Biochemist: A phenylalanine on one of the target's helices sits among side chains from both halves of our starting antibody Fv. The target is a bacterial DM2 domain-containing protein, possibly just one domain of it.

Target sequence: MAETKKKTDGLNRPVQPSPELGAVVGTKPLTRAEVVSAMWAYIKKNSLQDPANKRDILADAKLAKVFGKDKVTMFEMNKLISPHLKPVG

Starting Fv: VH: QVQLVQSGAEVKKPGASVKVSCKASGYTFSIGYINWVRQAPGQGLEWMGWINPDADATDYAQKVQGRVTMTADTSTSTAYMDLRSLRSDDTAVYYCARPYDDGGVKELDVWGQGTTVTVSS VL: DIVMTQTPLSLSVTPGQPASISCKSSQSLVDSDGDTYLYWYLQKPGQPPQLLIYEVSNRASGVPDRFSGSGSGTDFTLKISRVEAEDVGIYYCMQGLDERLTFGQGTKVEIK

Predicted structure:
Amino acid sequence: MAETKKKTDGLNRPVQPSPELGAVVGTKPLTRAEVVSAMWAYIKKNSLQDPANKRDILADAKLAKVFGKDKVTMFEMNKLISPHLKPVG
Amino acid sequence: QVQLVQSGAEVKKPGASVKVSCKASGYTFSIGYINWVRQAPGQGLEWMGWINPDADATDYAQKVQGRVTMTADTSTSTAYMDLRSLRSDDTAVYYCARPYDDGGVKELDVWGQGTTVTVSS
Amino acid sequence: DIVMTQTPLSLSVTPGQPASISCKSSQSLVDSDGDTYLYWYLQKPGQPPQLLIYEVSNRASGVPDRFSGSGSGTDFTLKISRVEAEDVGIYYCMQGLDERLTFGQGTKVEIK
């Protein structure tokens, strides 16, 4: 729900993807920056941006399990991946 | 530490163009958004647009639509804002700004030092 | 675009006294998940803006607890419980609900 946000070394801290997100970005721990980069690599490789509006992502079967819906904006995507990441250590 | 360092002050004549750079350090540049915000002398903050290099996407404020191009070079961790057909009312300090991390895509936590652009005849 | 309206535009405060700044948006800033995208910035003289408050009421790192934010929907308030000399500057509200960010006009806070 509402929680205190820490603005320290979050981008460089390793996180563990959920099984659903791991199907897209890999199952080994990585940083949040690497997760976002891998997400975009997957989206580009599979041509999942809406050609009418590149800000929209059209979820395939794997991404739909992460997002919980078939179409999200790129802004929604960054928010929806957070529950799929747990701090390591 | 996370920093955005901008290019130096520019003096231009009406009708010219200016290209302001914003170099990132202390984090992976290719993730997230770089926003551009300007401030005319004695005036408030005016959002100009953002670029997301990962998405190959930009969005520009309506007031500057058609005159601005925002680009990025991920190999040098540098974003650019190119404003064309300059007018005297484009005189402002131009800032780049971004979230500290990509989880807070709308929070402008990290700001460049500003680049003064003066447009005068 | 979402219009952000601040009142007052200028505020002169005796040191140690409270200050209150209102910000109103032309539409609700609540998204489908219940998050509210209202932010406050302080621009001290000669400096870039700095984030004070994110998502209505959360203080950014290093911001003193004399700053507090509140509000909901379209009506928001920044309060400074006891204004100090270092609080002088221009305060801006900003909405981040729309991908096109918009700022209020600013409120200049001075010590008298």

Structural biologist: The structures are computed, as is every outcome, by comparing modelled interfaces, so nothing here is measured. HC and LC mark the binder's heavy and light chains, and unmarked residues are the target's. Numbering runs sequentially along each chain.

Biochemist: Take HC p.Ala55Pro + HC p.Tyr100Ile. The alanine, in CDR-H2, touches Trp40 and Met74 and has a backbone hydrogen bond to Gln49. The tyrosine, in CDR-H3, lies against Lys7 and Thr8, hydrogen-bonding to the latter's backbone. What happens?

Structural biologist: This mutant is far less likely to bind, by the model, and is dropped. No reliable pose emerges. Proline may distort the loop, but the edits cannot be separated.

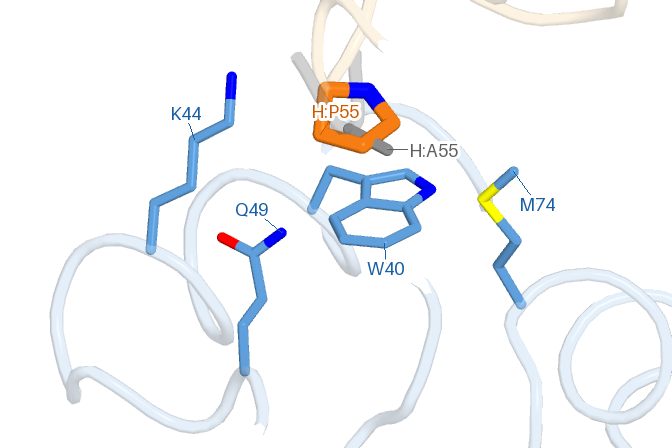
HC p.Ala55Pro near Trp40, Gln49 and Met74, with the old side chain gray, the new one orange and target residues blue. These views use one predicted model apiece and draw its polar contacts as dashes; some don't hold up in repeat predictions, and the text doesn't count them.

Biochemist: And LC p.Glu99Pro, where the CDR-L3 glutamate rests on that phenylalanine, Phe75?

Structural biologist: Predicted binding is about the same, so the start stays. Proline also touches Phe75, suggesting this contact needs no charge. Elsewhere, HC Asp101 gains a salt bridge to Arg32.

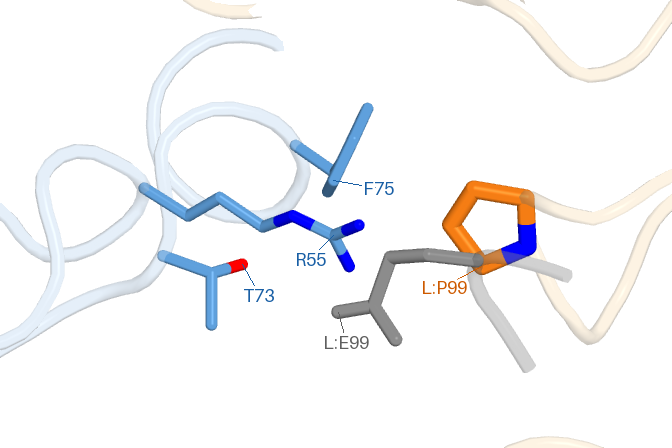
LC p.Glu99Pro with Arg55, Thr73 and Phe75.

Biochemist: What about HC p.Ala55Ile + HC p.Tyr100Trp, again replacing the alanine by Trp40 and the tyrosine by Lys7?

Structural biologist: It is a far poorer predicted binder than the start and is set aside. Both side chains grow, so crowding is plausible, but there is no dependable pose to show it.

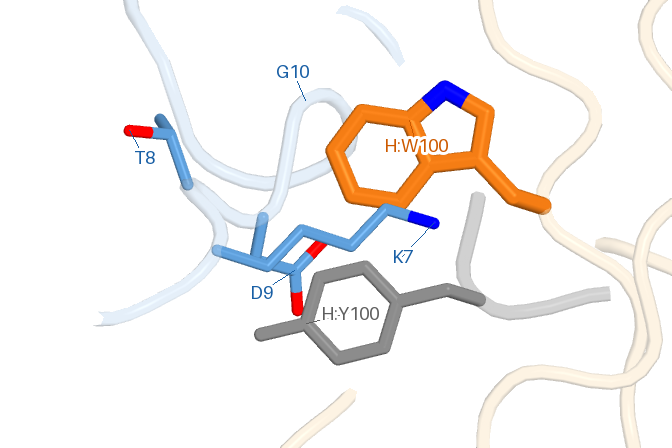
HC p.Tyr100Trp beside Lys7, Thr8, Asp9 and Gly10.

Biochemist: In HC p.Gly32Phe + HC p.Asp54Ile, the CDR-H1 glycine has no consistent partner, while the CDR-H2 aspartate lies against Trp40. How does that fare?

Structural biologist: The pair is predicted to improve binding greatly and becomes the running best. The phenylalanine reaches Leu11, and the isoleucine meets Trp40 with a backbone hydrogen bond to Lys44. The pose shifts, and HC Asp56 trades its Lys44 salt bridge for Lys54. Nonpolar side chains probably suit Leu11 and Trp40 better, though neither edit can be credited alone.

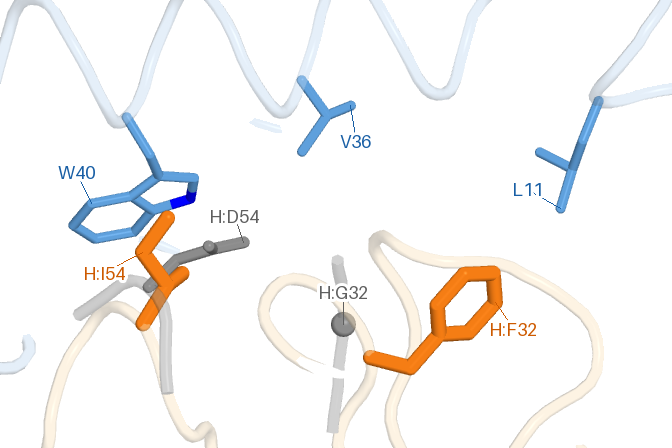
HC p.Gly32Phe + HC p.Asp54Ile with Leu11, Val36 and Trp40.

Biochemist: HC p.Trp50Glu + HC p.Thr58Trp, both in CDR-H2? The original tryptophan covers Arg55 and Phe75, and the threonine grazes Arg55.

Structural biologist: That is predicted to destabilize the complex and is not kept. The glutamate finds no lasting contact, and HC Tyr33 leaves Phe75. The new tryptophan's backbone hydrogen bond to Arg55 apparently cannot repay the lost aromatic packing.

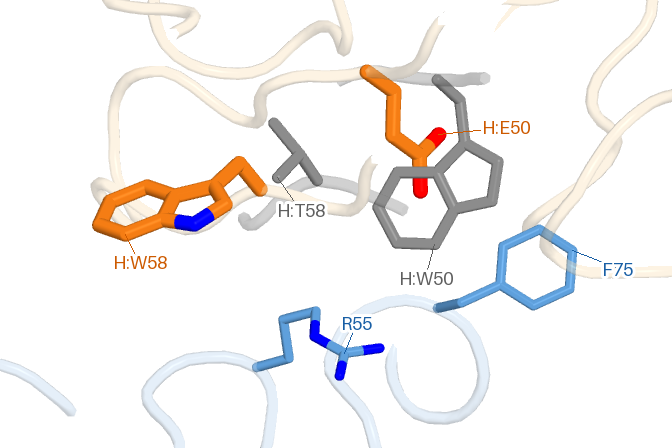
HC p.Trp50Glu + HC p.Thr58Trp beside Arg55 and Phe75.

Biochemist: What of HC p.Ala57Phe + HC p.Tyr100Phe? The CDR-H2 alanine touches Lys54, and the tyrosine Lys7.

Structural biologist: By the model, it is less likely to bind than the running best, which stands. HC Phe57 spreads over Lys54, Arg55 and Met74, but the binder shifts, HC Trp50 loses Arg55, and HC Phe100 has no regular partner. Those losses may outweigh the gains, which include salt bridges elsewhere.

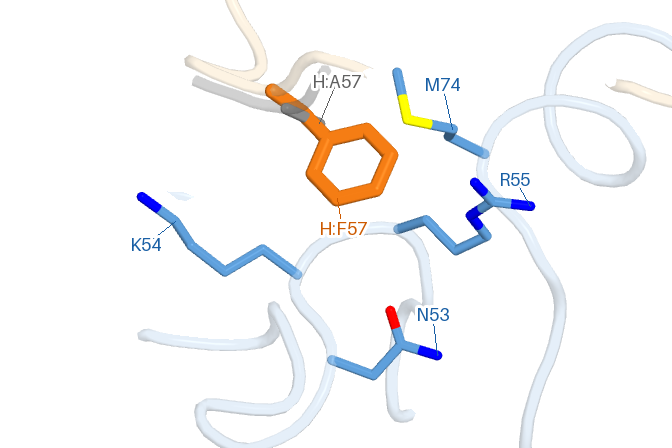
HC p.Ala57Phe among Asn53, Lys54, Arg55 and Met74.

Biochemist: And HC p.Pro99Leu, at a CDR-H3 proline with no persistent target contact?

Structural biologist: This is a better predicted binder and the new running best. Leucine reaches Phe75, HC Trp50 leaves that ring, and HC Tyr100 meets Leu11 as the pose adjusts. Hydrophobic contact, a freer backbone or both could be responsible.

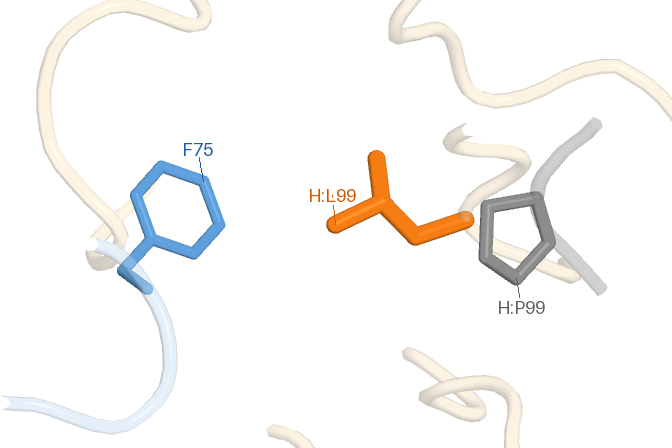
HC p.Pro99Leu next to Phe75.

Biochemist: How about HC p.Ile31Phe + LC p.Leu97Thr? The CDR-H1 isoleucine sits on Ala33 and Val36, and the CDR-L3 leucine brushes Phe75.

Structural biologist: The edits are predicted to impair binding severely and are discarded. Both new residues keep the old partners, so the contacts do not explain the drop.

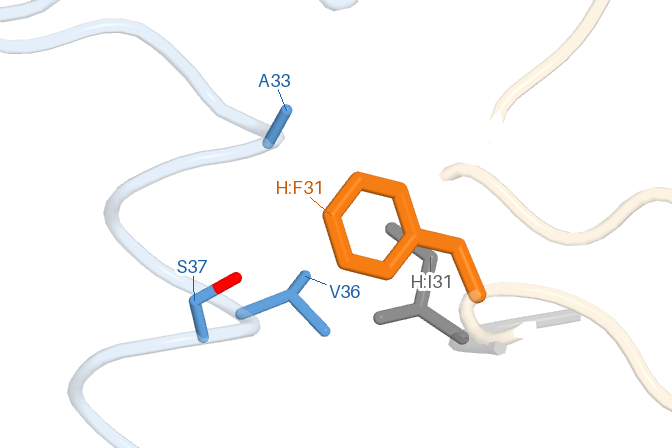
HC p.Ile31Phe with Ala33, Val36 and Ser37.

Biochemist: HC p.Asp56Glu lengthens a CDR-H2 acid that has a salt bridge and a backbone hydrogen bond to Lys54. What follows?

Structural biologist: Predicted binding hardly moves, and aspartate stays. Glutamate pairs with both Lys44 and Lys54 but loses the backbone bond, perhaps an even trade.

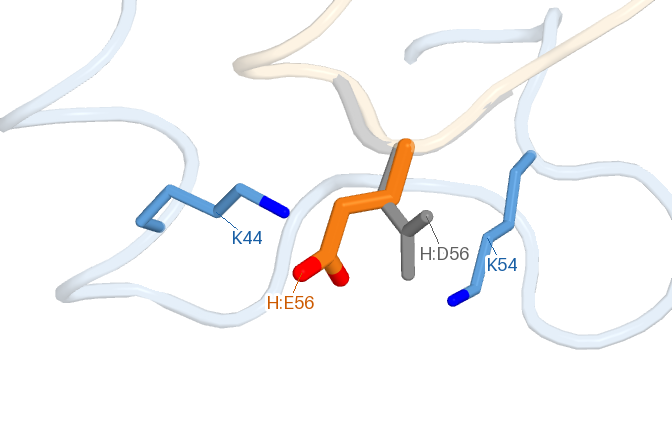
HC p.Asp56Glu with Lys44 and Lys54.

Biochemist: And HC p.Ala57Ser + LC p.Glu99Pro? The alanine contacts Lys54, while the glutamate now both touches Phe75 and hydrogen-bonds to its backbone.

Structural biologist: The mutant is about as likely to bind, by the model, and is not adopted. Serine contacts Met74 instead, proline stays on Phe75, and HC Tyr33 picks up a bond to that backbone, possibly compensating.

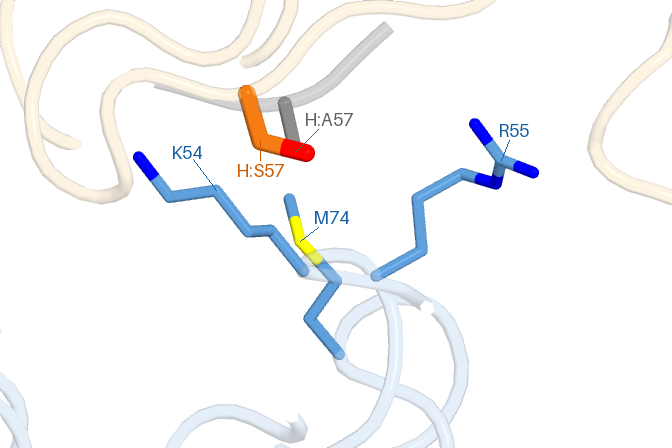
HC p.Ala57Ser near Lys54, Arg55 and Met74.

Biochemist: In HC p.Tyr33Thr + HC p.Glu107Ser, the CDR-H1 tyrosine lies on Met74 and Phe75, and the CDR-H3 glutamate forms a salt bridge with Lys7. What is the result?

Structural biologist: Together they are predicted to stabilize the complex, giving a new running best. Threonine only skims Phe75 and serine has no stable partner, but the pose changes and HC Trp50 regains Met74 and Phe75. Removing the tyrosine may make room for it, though neither edit is tested alone.

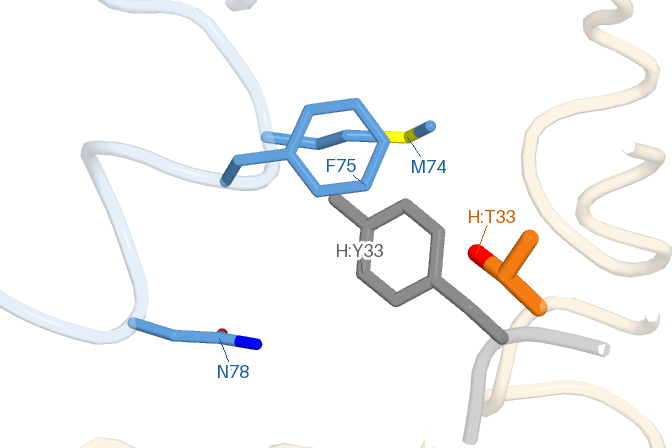
HC p.Tyr33Thr with Met74, Phe75 and Asn78.

Biochemist: HC p.Tyr100Ile + HC p.Val105Tyr, in CDR-H3? The tyrosine now rests on Leu11, and the valine has no settled contact.

Structural biologist: It is a comparable predicted binder, so nothing is carried forward. Isoleucine keeps Leu11, and the new tyrosine just reaches Lys7. In this pose, HC position 100 seems not to need a ring.

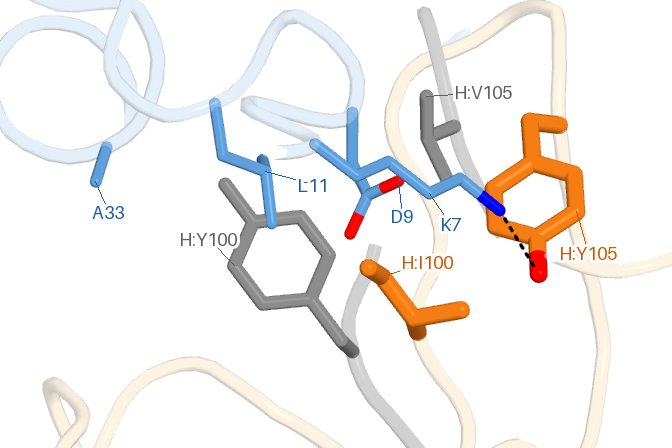
HC p.Tyr100Ile + HC p.Val105Tyr near Lys7, Asp9, Leu11 and Ala33.

Biochemist: What about HC p.Asp101Ser + HC p.Gly104Lys in the same loop? The aspartate touches Asn78 and has a backbone hydrogen bond to it, and the glycine grazes Arg32 and Ser82.

Structural biologist: Modelled stability is essentially unchanged, as is the running best. Serine preserves the backbone bond, which may be why it is tolerated. Lysine adds contact with Leu11 and Arg32 to no evident benefit.

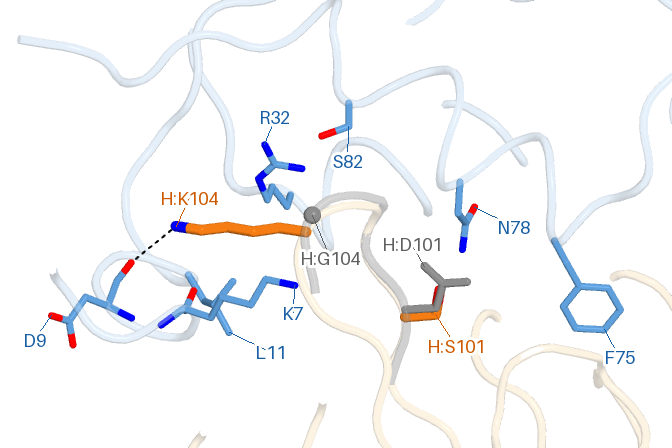
HC p.Asp101Ser + HC p.Gly104Lys with Leu11, Arg32, Asn78 and Ser82.

Biochemist: And HC p.Ala57Ser alone, with the alanine now against Lys54 and Arg55?

Structural biologist: It is predicted neither to improve nor to impair binding, and alanine remains. Serine retains Arg55, so either small residue appears to fit.

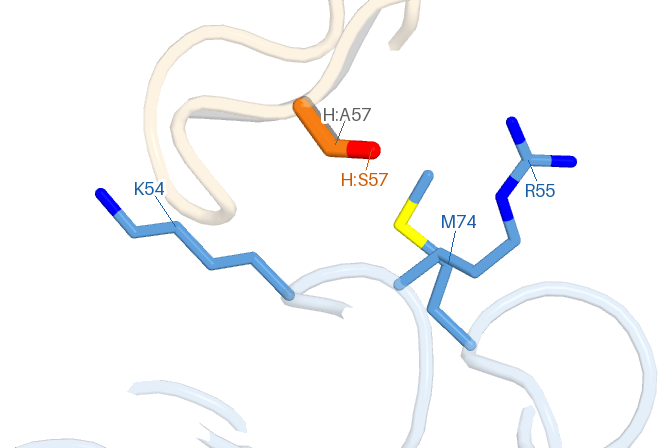
HC p.Ala57Ser beside Lys54, Arg55 and Met74.

Biochemist: How does HC p.Ala55Thr + LC p.Tyr37Arg do? The alanine still contacts Trp40 and bonds to Gln49, and the CDR-L1 tyrosine hydrogen-bonds to Lys79.

Structural biologist: Predicted binding is level with the running best, which stays. Threonine touches Trp40 and Met74 without the Gln49 bond, and arginine scarcely meets Lys79. A new hydrogen bond from LC Ser32 to Lys79 may offset that.

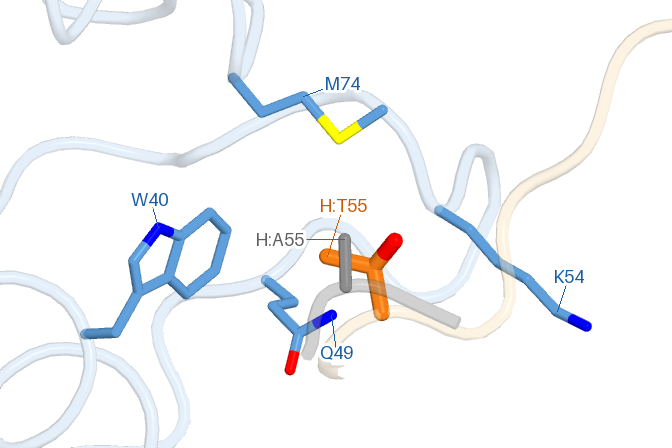
HC p.Ala55Thr among Trp40, Gln49, Lys54 and Met74.

Biochemist: HC p.Thr28Ser + LC p.Asp31Leu? The CDR-H1 threonine lightly touches Ser37, as the CDR-L1 aspartate does Lys79.

Structural biologist: The model finds it no more or less likely to bind, and it is passed over. Serine brushes Ala33 and leucine finds no firm partner. Both positions look peripheral here.

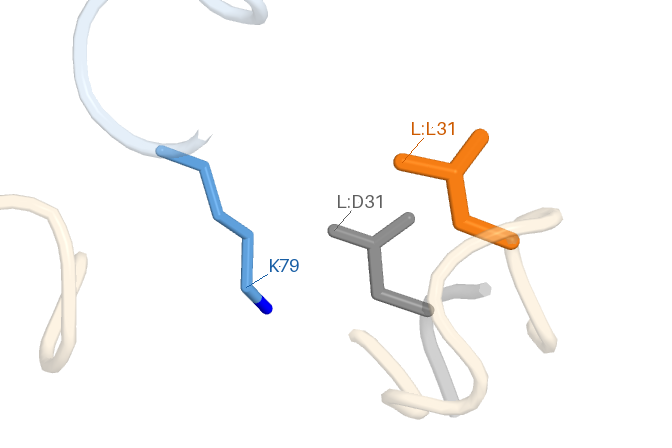
LC p.Asp31Leu near Lys79.

Biochemist: And HC p.Asp56Glu + HC p.Asp59Tyr, whose CDR-H2 aspartates pair with Lys54 and Arg55 respectively?

Structural biologist: The complex is predicted to be about as stable, so neither edit is kept. Glutamate again bridges Lys44 and Lys54. Tyrosine gives up Arg55, but LC Glu99 pairs with that arginine, perhaps covering the loss.

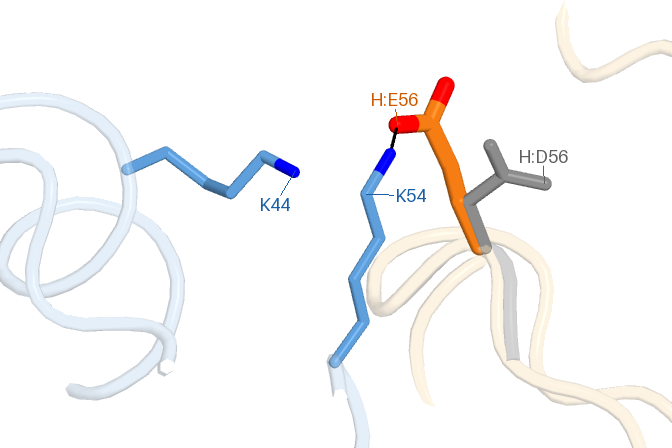
HC p.Asp56Glu alongside Lys44 and Lys54.

Biochemist: Which design is best overall?

Structural biologist: The one carrying HC p.Gly32Phe + HC p.Tyr33Thr + HC p.Asp54Ile + HC p.Pro99Leu + HC p.Glu107Ser. It is a far better predicted binder than the start, with a confidently modelled interface.

Its sequence: VH: QVQLVQSGAEVKKPGASVKVSCKASGYTFSIFTINWVRQAPGQGLEWMGWINPIADATDYAQKVQGRVTMTADTSTSTAYMDLRSLRSDDTAVYYCARLYDDGGVKSLDVWGQGTTVTVSS VL: DIVMTQTPLSLSVTPGQPASISCKSSQSLVDSDGDTYLYWYLQKPGQPPQLLIYEVSNRASGVPDRFSGSGSGTDFTLKISRVEAEDVGIYYCMQGLDERLTFGQGTKVEIK

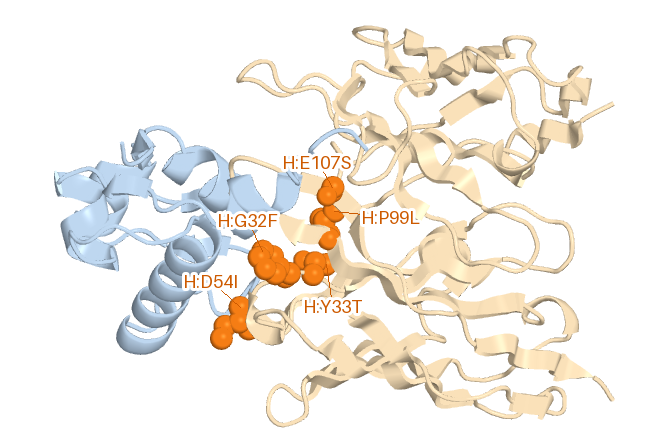
The whole final complex, with the target pale blue, the binder pale orange and side chains that differ from the start as orange spheres.

Biochemist: So what does this target want from a binder?

Structural biologist: The predictions favor nonpolar side chains on its helices: HC Trp50 over Met74 and Phe75, HC Ile31 and HC Ile54 around Trp40, and tyrosine or isoleucine at HC position 100 against Leu11. They also favor HC Leu99 and, as parts of paired edits, HC Phe32 and the smaller HC Thr33 and HC Ser107, although none is a main contact in the final pose.

Around that core, acids face basic residues: HC Asp56 with Lys54, HC Asp59 with Arg55, and LC Asp33 and LC Asp35 with Lys79. CDR-H3 adds backbone hydrogen bonds to Arg32, Asn78 and Ser82. Extra contacts alone do not ensure better predicted binding.

The predictions favor keeping HC positions 55 and 57 small. They argue against proline or isoleucine at HC position 55, replacing HC Trp50 with an acid, and combining HC Phe31 with LC Thr97, though each warning rests on paired edits.